# Editing an antibody Fv against a halobacterial BolA protein

The target, a BolA family transcriptional regulator from Halobacteria: MESQEVSERIESEMPDADVEVVEEDHEDERSDGAHFGVVVVSDGFEGMSRVDRHRAVYDALGEAMGGEIHAVEIRARTHDEAEG

The starting antibody Fv: VH: QVQLTESGPGLVAPSQSLSITCTVSGFSLTSAGVHWVRQPPGKGLEWLVVIFLSGNTTYNSALKSRLSISKDNSKSQVFLKMNSLQTDDTAMYYCARLGGKSYWGQGTTLTVSS VL: DIELTQSPATLSVTPGDSVSLSCRASQSINNSLHWYQQKSHESPRLLIKYASTLVSGIPSRFSGSGSGTDFTLSINSVETEDFGMYFCQQMYRWPLTFGGGTKLEIK

The predicted pose of the binder on its target:
């Protein structure tokens, strides 16, 4: 799965989010799945715990987690948090 | 400060194509998505399309067959094209950042008339 | 598509009155509902984000409430500068949609 497809899955489920995805170094050497770093900025996260924010992003990725996507490191922030 | 500015042809004949440019400043097109929204005279707002910071796009399905969006990150420009114009495409056309940070251009008027 | 129904279509009031504007969604949109003001010949201006969060720089006489399907914008003690159109907008699912608007006009 490519980084643009990862961002597309999140964008399709979270219309108010700005999403940046970076592939990890190991993708080229692996056949089982890929590692991604994901930054999601959304004011929909206001008032949500870190756990709940991560769950929302994981839910947006859906069935790809654990198959096409081996691991993801999530940074989920509001716009105010991203500016600070 | 964030600014968006639309420029377009003003008056176009039916069946022709529209091309509108949104020029942005105060932010990079690699850091936020840009939407197009239109408003017919005296009517409400209709969302058309977004181009995300990634370059991915999502279109209003009712208009998807006639719309295309693209951008040039280095020029800070977003381009909207609409084919097969009809008189009911007459509207104010806005480009905007939406969501938690909301910024709108002043809009550019399109009149579709013989 | 998620339909947003605004009511009433027009509110005629005197400055100093307090008013409430309604927006109802055709399905649950949680709190992903935003309120805009649009004055004549101007671009929309965001007032309330995520149902109830007042945008920085917007007067505190504006407030929002609701979640799920029923949402309210309240203006406590309307001022002359508040007359104009008000739209709700959802950002829960594609396509993004706007309500038909409520016109707030002087009585």
């Amino acid at each position: 799965m490519e980084s643009q497809e990862v961002s597309e899955r999140i964008e399709s489920e979270m219309p108010d989010a700005d999403v940046e995805v970076v592939e990890e170094d190991h993708e080229d050497e692996r056949s089982d799945g890929a590692h991604f770093g994901v930054v999601v900025v959304s004011d929909g996260f206001e008032g949500m715990s870190r756990v709940d924010r991560h769950r929302a992003v994981y839910d947006a990725l859906g069935e790809a987690m654990g198959g096409e996507i081996h691991a993801v490191e999530i940074r989920a922030r509001t716009h105010d948090e991203a500016e600070g | 400060q964030v600014q968006l500015t639309e420029s377009g042809p003003g008056l176009v004949a039916p069946s022709q194509s529209l091309s509108i440019t949104c020029t942005v400043s105060g932010f990079s097109l690699t850091s936020a998505g840009v939407h197009w929204v239109r408003q017919p005279p005296g009517k409400g707002l209709e969302w058309l399309v977004v181009i995300f910071l990634s370059g991915n796009t999502t279109y209003n399905s009712a208009l998807k067959s006639r719309l295309s969006i693209s951008k040039d990150n280095s020029k800070s420009q977003v381009f909207l094209k609409m084919n097969s114009l009809q008189t009911d495409d007459t509207a104010m056309y806005y480009c905007a950042r939406l969501g938690g940070k909301s910024y709108w251009g002043q809009g550019t008027t399109l009149t579709v008339s013989s | 598509d998620i339909e947003l129904t605004q009511s009433p279509a027009t509110l005629s009031v005197t400055p100093g009155d307090s008013v409430s504007l309604s927006c109802r969604a055709s399905q649950s949109i949680n709190n992903s509902l935003h309120w805009y003001q649009q004055k004549s010949h101007e671009s929309p201006r965001l007032l309330i984000k995520y149902a109830s969060t007042l945008v920085s720089g917007i007067p505190s006489r504006f407030s929002g409430s609701g979640s799920g399907t029923d949402f309210t914008l309240s203006i406590n003690s309307v001022e002359t500068e508040d007359f104009g159109m008000y739209f709700c907008q959802q950002m829960y699912r594609w396509p993004l949609t706007f309500g038909g608007g409520t016109k707030l006009e002087i009585k």

The site is strongly acidic. It spans helical residues around Glu11, a loop and strand from Pro15 to Glu20, and a patch including Asp43, His79 and Asp80. Binder residues carry H: or L: for the heavy or light chain, numbered sequentially along each; unprefixed residues are the target's. Every structure and binding effect here is computed, not measured. Each design is compared with the baseline, the best design so far.

## H:G100A

Does H:G100A weaken or strengthen binding?

Prediction: It weakens it greatly. H:Gly100 in CDR-H3 only grazes Asp43 and His79, yet with alanine no reliable complex emerges. The loop may need glycine's small size or backbone freedom.

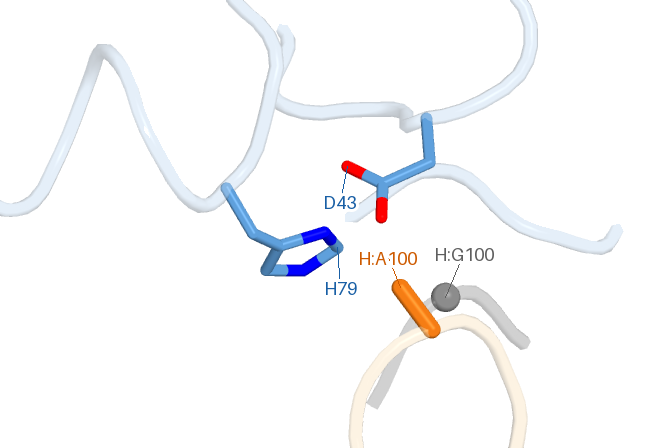
H:G100A near Asp43 and His79, with the old side chain gray, the new one orange and target residues blue. Throughout, dashed lines are the polar contacts of just the one model drawn; the description keeps to bonds found in a majority of the models.

## H:S54N

Does H:S54N make this a better binder?

Prediction: Yes, it does. H:Ser54 in CDR-H2 hydrogen-bonds to Glu11, and the longer asparagine reaches Ser7 as well. That extra reach may outweigh the loss of H:Lys101's salt bridge to Asp80. This design becomes the baseline.

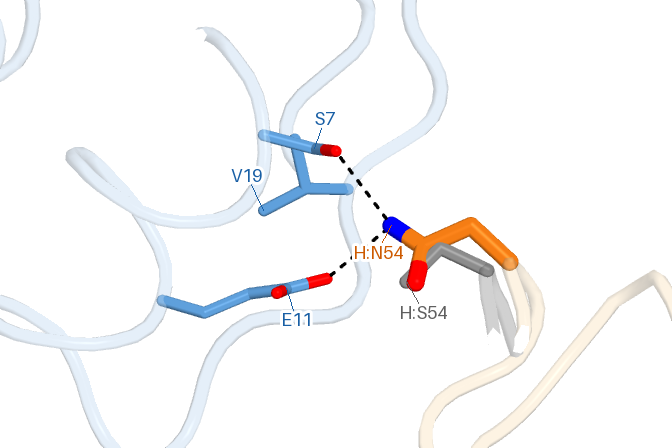
H:S54N with Ser7, Glu11 and Val19.

## H:L53F + H:N56G

Would the H:L53F + H:N56G variant lose grip on the target?

Prediction: Yes, its grip would loosen sharply. In CDR-H2, H:Leu53 rests against Asp18, Val19 and Glu20, while H:Asn56 hydrogen-bonds to Gln4 and Glu11. The variant has no dependable pose. Phenylalanine adds bulk and glycine removes the bonding amide, so either could be responsible.

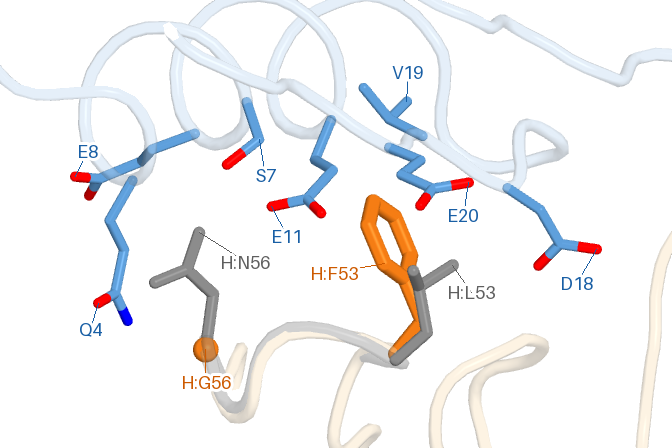
H:L53F + H:N56G laid onto the baseline pose, near Gln4, Glu11 and Val19.

## H:F52Y

Will H:F52Y let the binder engage the target more strongly?

Prediction: No, far less strongly. H:Phe52 in CDR-H2 lies against Glu11. Tyrosine adds only a hydroxyl, but the binding pose becomes uncertain, perhaps because the ring's tip has no room to spare.

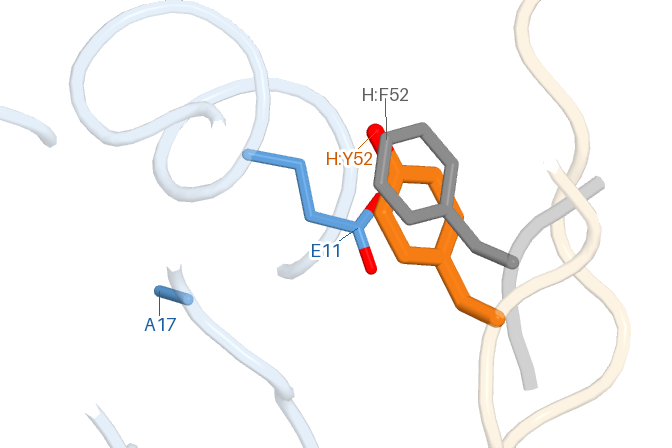
H:F52Y with Glu11 and Ala17.

## H:L53F + H:N56E

If the baseline acquires H:L53F + H:N56E, which way does binding move?

Prediction: Steeply downward, most likely, with no trustworthy pose. Glutamate replaces H:Asn56's hydrogen-bond donor with a negative charge near Glu11, which could repel. Phenylalanine again replaces the leucine beside Val19, however, so the causes cannot be separated.

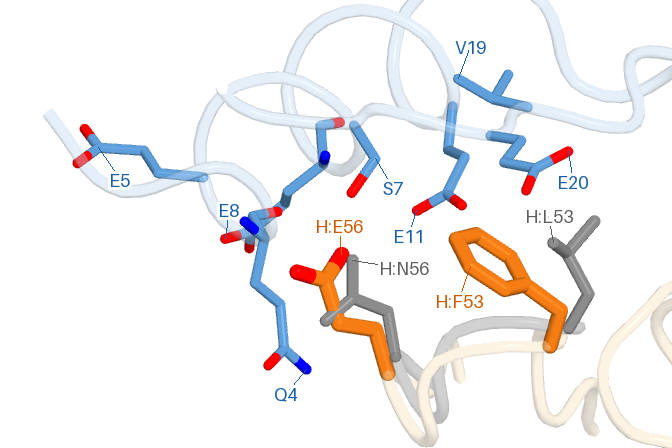
H:L53F + H:N56E laid onto the baseline pose, near Gln4, Glu11 and Val19.

## H:G33R + H:N56L

Is H:G33R + H:N56L neutral for binding?

Prediction: No, it is highly detrimental. H:Gly33 in CDR-H1 hydrogen-bonds to Asp18 through its backbone, and the variant finds no convincing pose. Arginine suits an acidic surface but may not fit here, while leucine cannot make H:Asn56's side-chain hydrogen bonds.

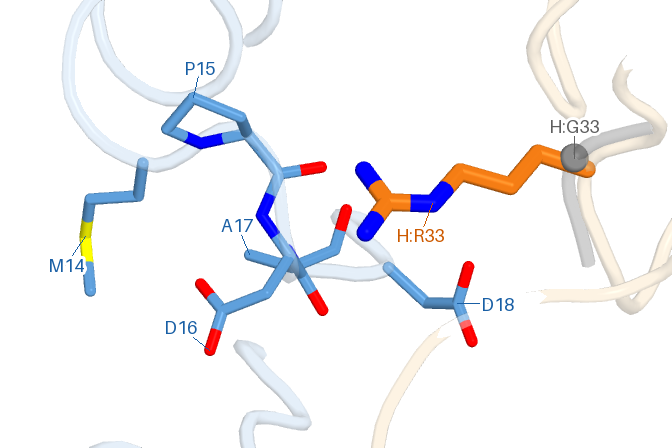
H:G33R laid onto the baseline pose, near Pro15, Asp16 and Asp18.

## H:G33S

Does H:G33S strengthen or weaken binding?

Prediction: It weakens it severely. Even little serine, introduced alone, leaves the complex unresolved. This suggests that H:Gly33's backbone approach to Asp18 works best without a side chain.

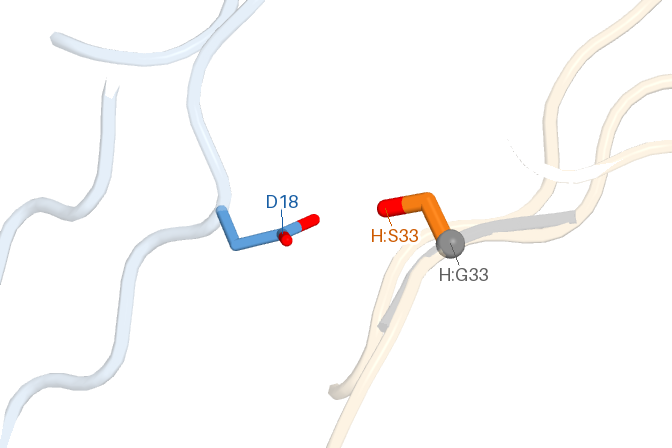
H:G33S laid onto the baseline pose, beside Asp18.

## H:G99R + L:Y92R

Does H:G99R + L:Y92R yield a better binder?

Prediction: No, a much worse one, without a credible pose. H:Gly99 in CDR-H3 only brushes His79, as L:Tyr92 in CDR-L3 does Glu13 and Pro15. Such faint contacts do not explain the loss, but added positive charge is evidently not enough.

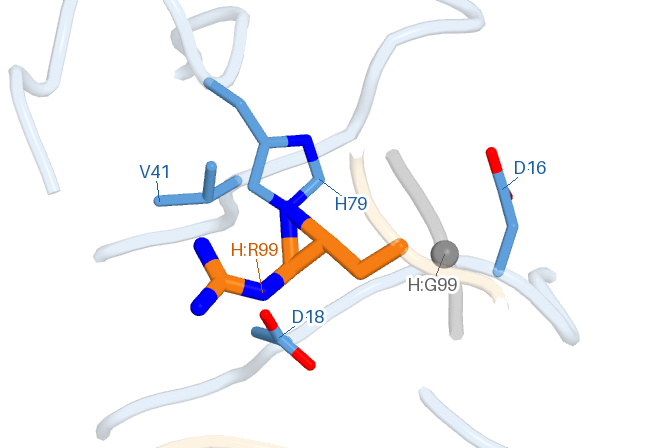
H:G99R with Asp16, Asp18, Val41 and His79.

## H:F52N

Would H:F52N cost the binder its grip?

Prediction: Yes, its grip would slacken markedly. The ring that covers Glu11 gives way to a short polar amide, and no clear pose remains. Asparagine may be too short to fill the space.

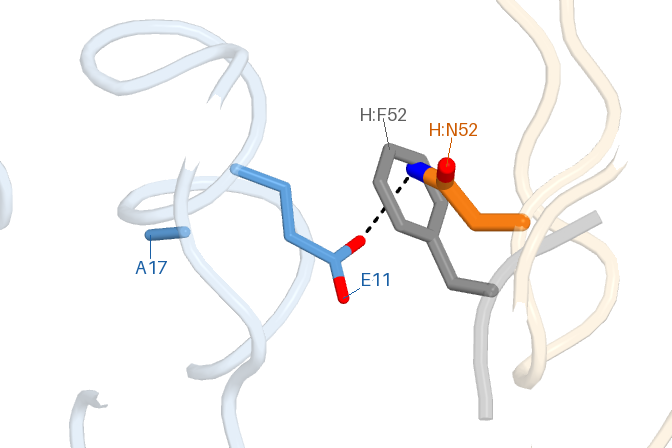
H:F52N with Glu11 and Ala17.

## H:F52W

Will H:F52W help the binder engage more strongly?

Prediction: No, much less strongly. Tryptophan keeps an aromatic face available for Glu11, yet the binder cannot be placed reliably. Together with tyrosine, it suggests that rings larger than phenylalanine fit poorly.

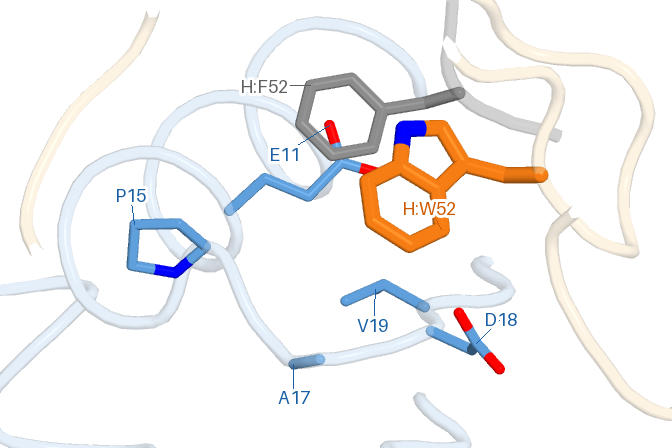
H:F52W with Glu11, Pro15, Ala17, Asp18 and Val19.

## L:Y50M

Supposing the baseline gains L:Y50M, where does binding go?

Prediction: Upward, most likely. L:Tyr50 in CDR-L2 hydrogen-bonds to Asp16 and the Gly44 backbone, and presses against both residues and Asp43. Methionine keeps only the Asp43 packing. Neighboring framework residue L:Lys49 gains a salt bridge to Asp80, while H:Leu53 loses touch with Glu20. The flexible side chain may let the light chain settle more favorably. The edit is carried forward.

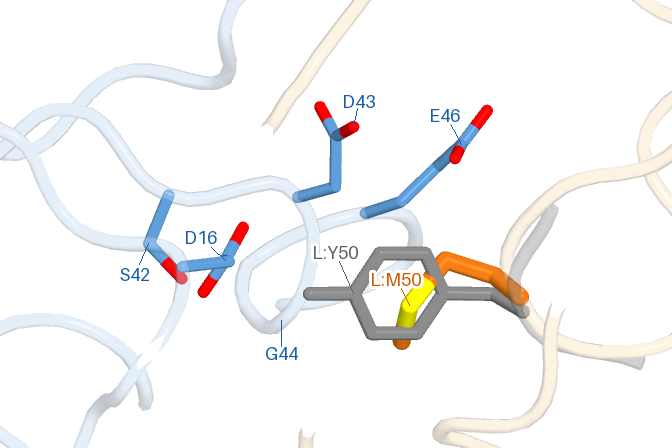
L:Y50M with Asp16, Asp43, Gly44 and Glu46.

## H:L53M + L:L96E

Is H:L53M + L:L96E a neutral change for binding?

Prediction: No, it is very harmful, leaving no secure pose. H:Leu53 sits against Asp18 and Val19, and L:Leu96 in CDR-L3 skims Pro15. Methionine loses leucine's branched shape, and glutamate brings negative charge toward an acidic target. Either could contribute.

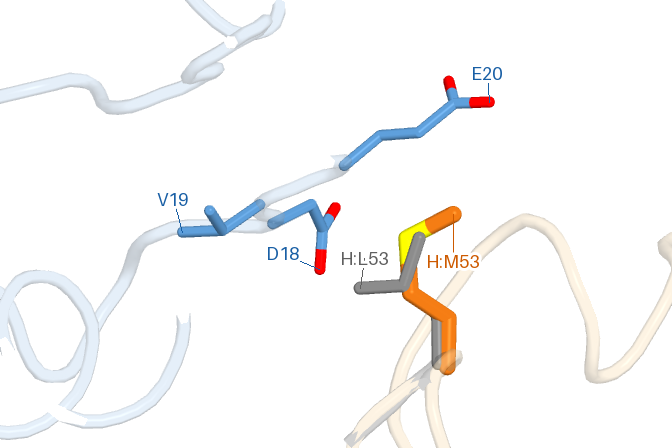
H:L53M laid onto the baseline pose, beside Asp18, Val19 and Glu20.

## H:G100A on the updated baseline

Does H:G100A now weaken or strengthen binding?

Prediction: It again weakens it greatly. In this baseline, H:Gly100 makes a backbone hydrogen bond to Asp43. Alanine once more gives no reliable pose, consistent with a methyl group disturbing a close backbone approach.

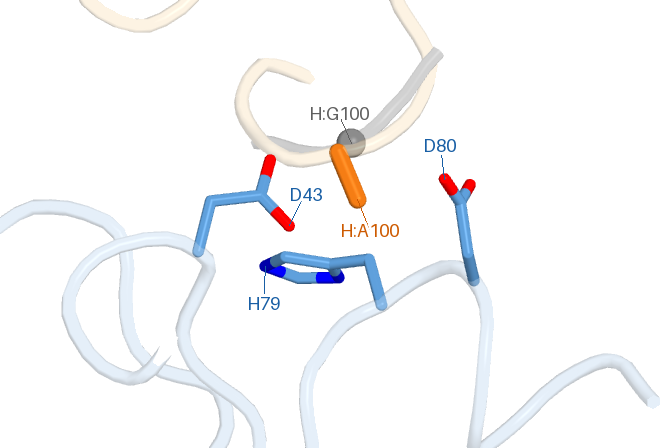
H:G100A laid onto the baseline pose, near Asp43, His79 and Asp80.

## H:A32M

Does H:A32M improve this binder?

Prediction: No, it makes it far worse. Alanine and methionine alike make only glancing contact with Asp18 from CDR-H1. H:Asn56 even gains a hydrogen bond to Ser7, and H:Arg97 a salt bridge to Asp18, so the contacts do not explain the decline.

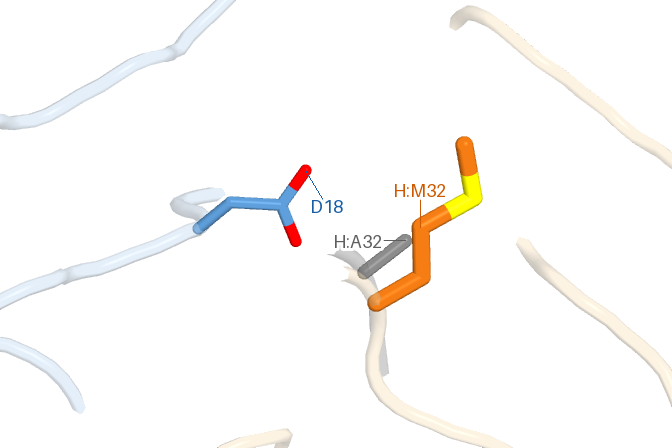
H:A32M beside Asp18.

## H:F52K + H:G100A

If H:F52K + H:G100A were made, would it lose grip?

Prediction: Yes, its grip would loosen greatly. H:Lys52 trades packing on Glu11 for hydrogen bonds to the Pro15 and Ala17 backbone. H:Ala100 leans on Asp43 and His79 but lacks glycine's backbone bond.

Elsewhere, H:Gly33 loses Asp18, H:Leu53 loses Val19, and H:Asn54 swaps Ser7 for the Val19 backbone. New links from H:Asn56 to Ser7 and H:Lys101 to Glu83 do not compensate. H:G100A is the likelier cause, since it is damaging alone.

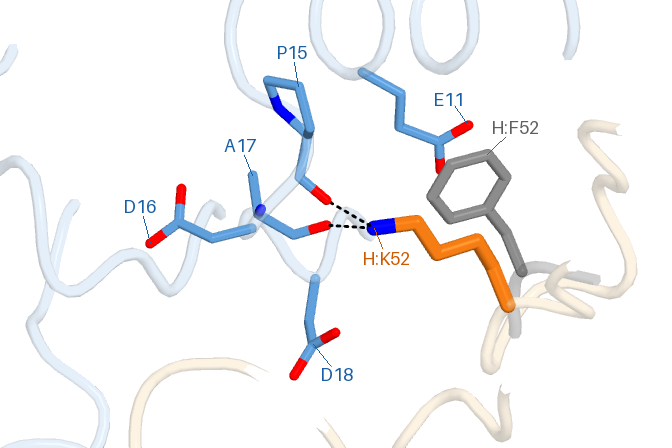
H:F52K with Glu11, Pro15, Asp16, Ala17 and Asp18.

## H:N54S

Will H:N54S let the binder engage more strongly?

Prediction: No, about as strongly. The restored serine keeps the Glu11 hydrogen bond and loses Ser7, but its backbone bonds to Gln4, and H:Leu53 regains Glu20. These changes may offset one another, so asparagine's earlier advantage seems to depend on context. The baseline keeps H:Asn54.

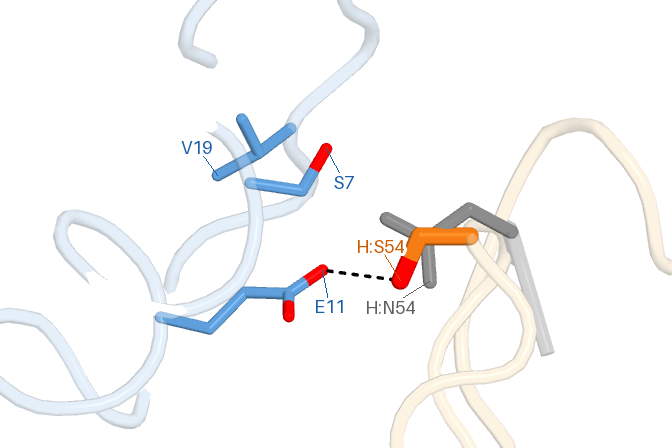
H:N54S with Ser7, Glu11 and Val19.

## H:F52K + L:W94F

With H:F52K + L:W94F added to the baseline, which direction does binding move?

Prediction: Upward, most likely. H:Lys52 preserves phenylalanine's packing on Glu11 and adds hydrogen bonds to the Pro15 and Ala17 backbone, plausible work for a slender chain with a charged tip.

In CDR-L3, L:Phe94 gives up tryptophan's hydrogen bond to the Glu11 backbone and its contact with Ser12, but stays against Pro15. L:Leu96 now also packs there, and H:Asn56 bonds to Ser7. The smaller ring may allow a closer fit, though neither edit is tested alone. Both are kept.

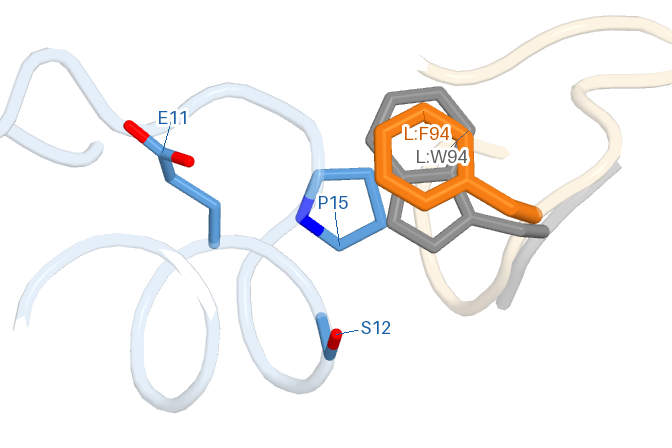
L:W94F with Glu11, Ser12 and Pro15.

## The resulting design

The best design combines H:F52K + H:S54N + L:Y50M + L:W94F. It has a confidently modelled interface and is predicted to bind far better than the start.

Its sequence: VH: QVQLTESGPGLVAPSQSLSITCTVSGFSLTSAGVHWVRQPPGKGLEWLVVIKLNGNTTYNSALKSRLSISKDNSKSQVFLKMNSLQTDDTAMYYCARLGGKSYWGQGTTLTVSS VL: DIELTQSPATLSVTPGDSVSLSCRASQSINNSLHWYQQKSHESPRLLIKMASTLVSGIPSRFSGSGSGTDFTLSINSVETEDFGMYFCQQMYRFPLTFGGGTKLEIK

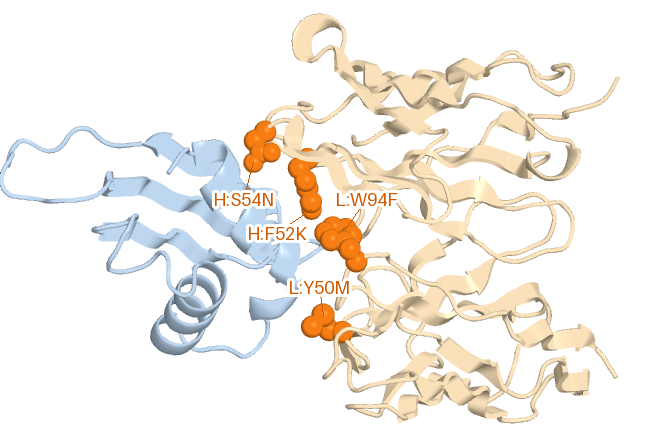
The whole final complex, with the target pale blue, the binder pale orange and side chains that differ from the start as orange spheres.

## What this target wants

The predictions favor hydrogen-bonding side chains in CDR-H2, facing Gln4, Ser7 and Glu11: asparagine or serine at H:54, and asparagine at H:56. H:Leu53 covers Asp18 and Val19. Every replacement of H:Leu53 or H:Asn56 fares badly, though always alongside another edit. At H:52 they favor lysine reaching the target's loop backbone, when paired with L:Phe94. Phenylalanine is also workable at H:52, whereas tyrosine, tryptophan and asparagine are disfavored.

In the light chain, the favored design uses nonpolar packing: L:Phe94 and L:Leu96 on Pro15, L:Met91 on Asp16, and L:Met50 on Asp43. Polar contacts complete it, with L:Lys49 pairing with Glu46 and Asp80, L:Thr53 bonding to Glu46, and H:Arg97 pairing with Glu83.

The models also favor keeping H:Gly33 and H:Gly100, whose backbones bond to Asp18 and Asp43, and avoiding methionine at H:32. Despite the target's acidity, both designs that add arginine are predicted to bind far worse, so charge appears useful only where the side chain also fits.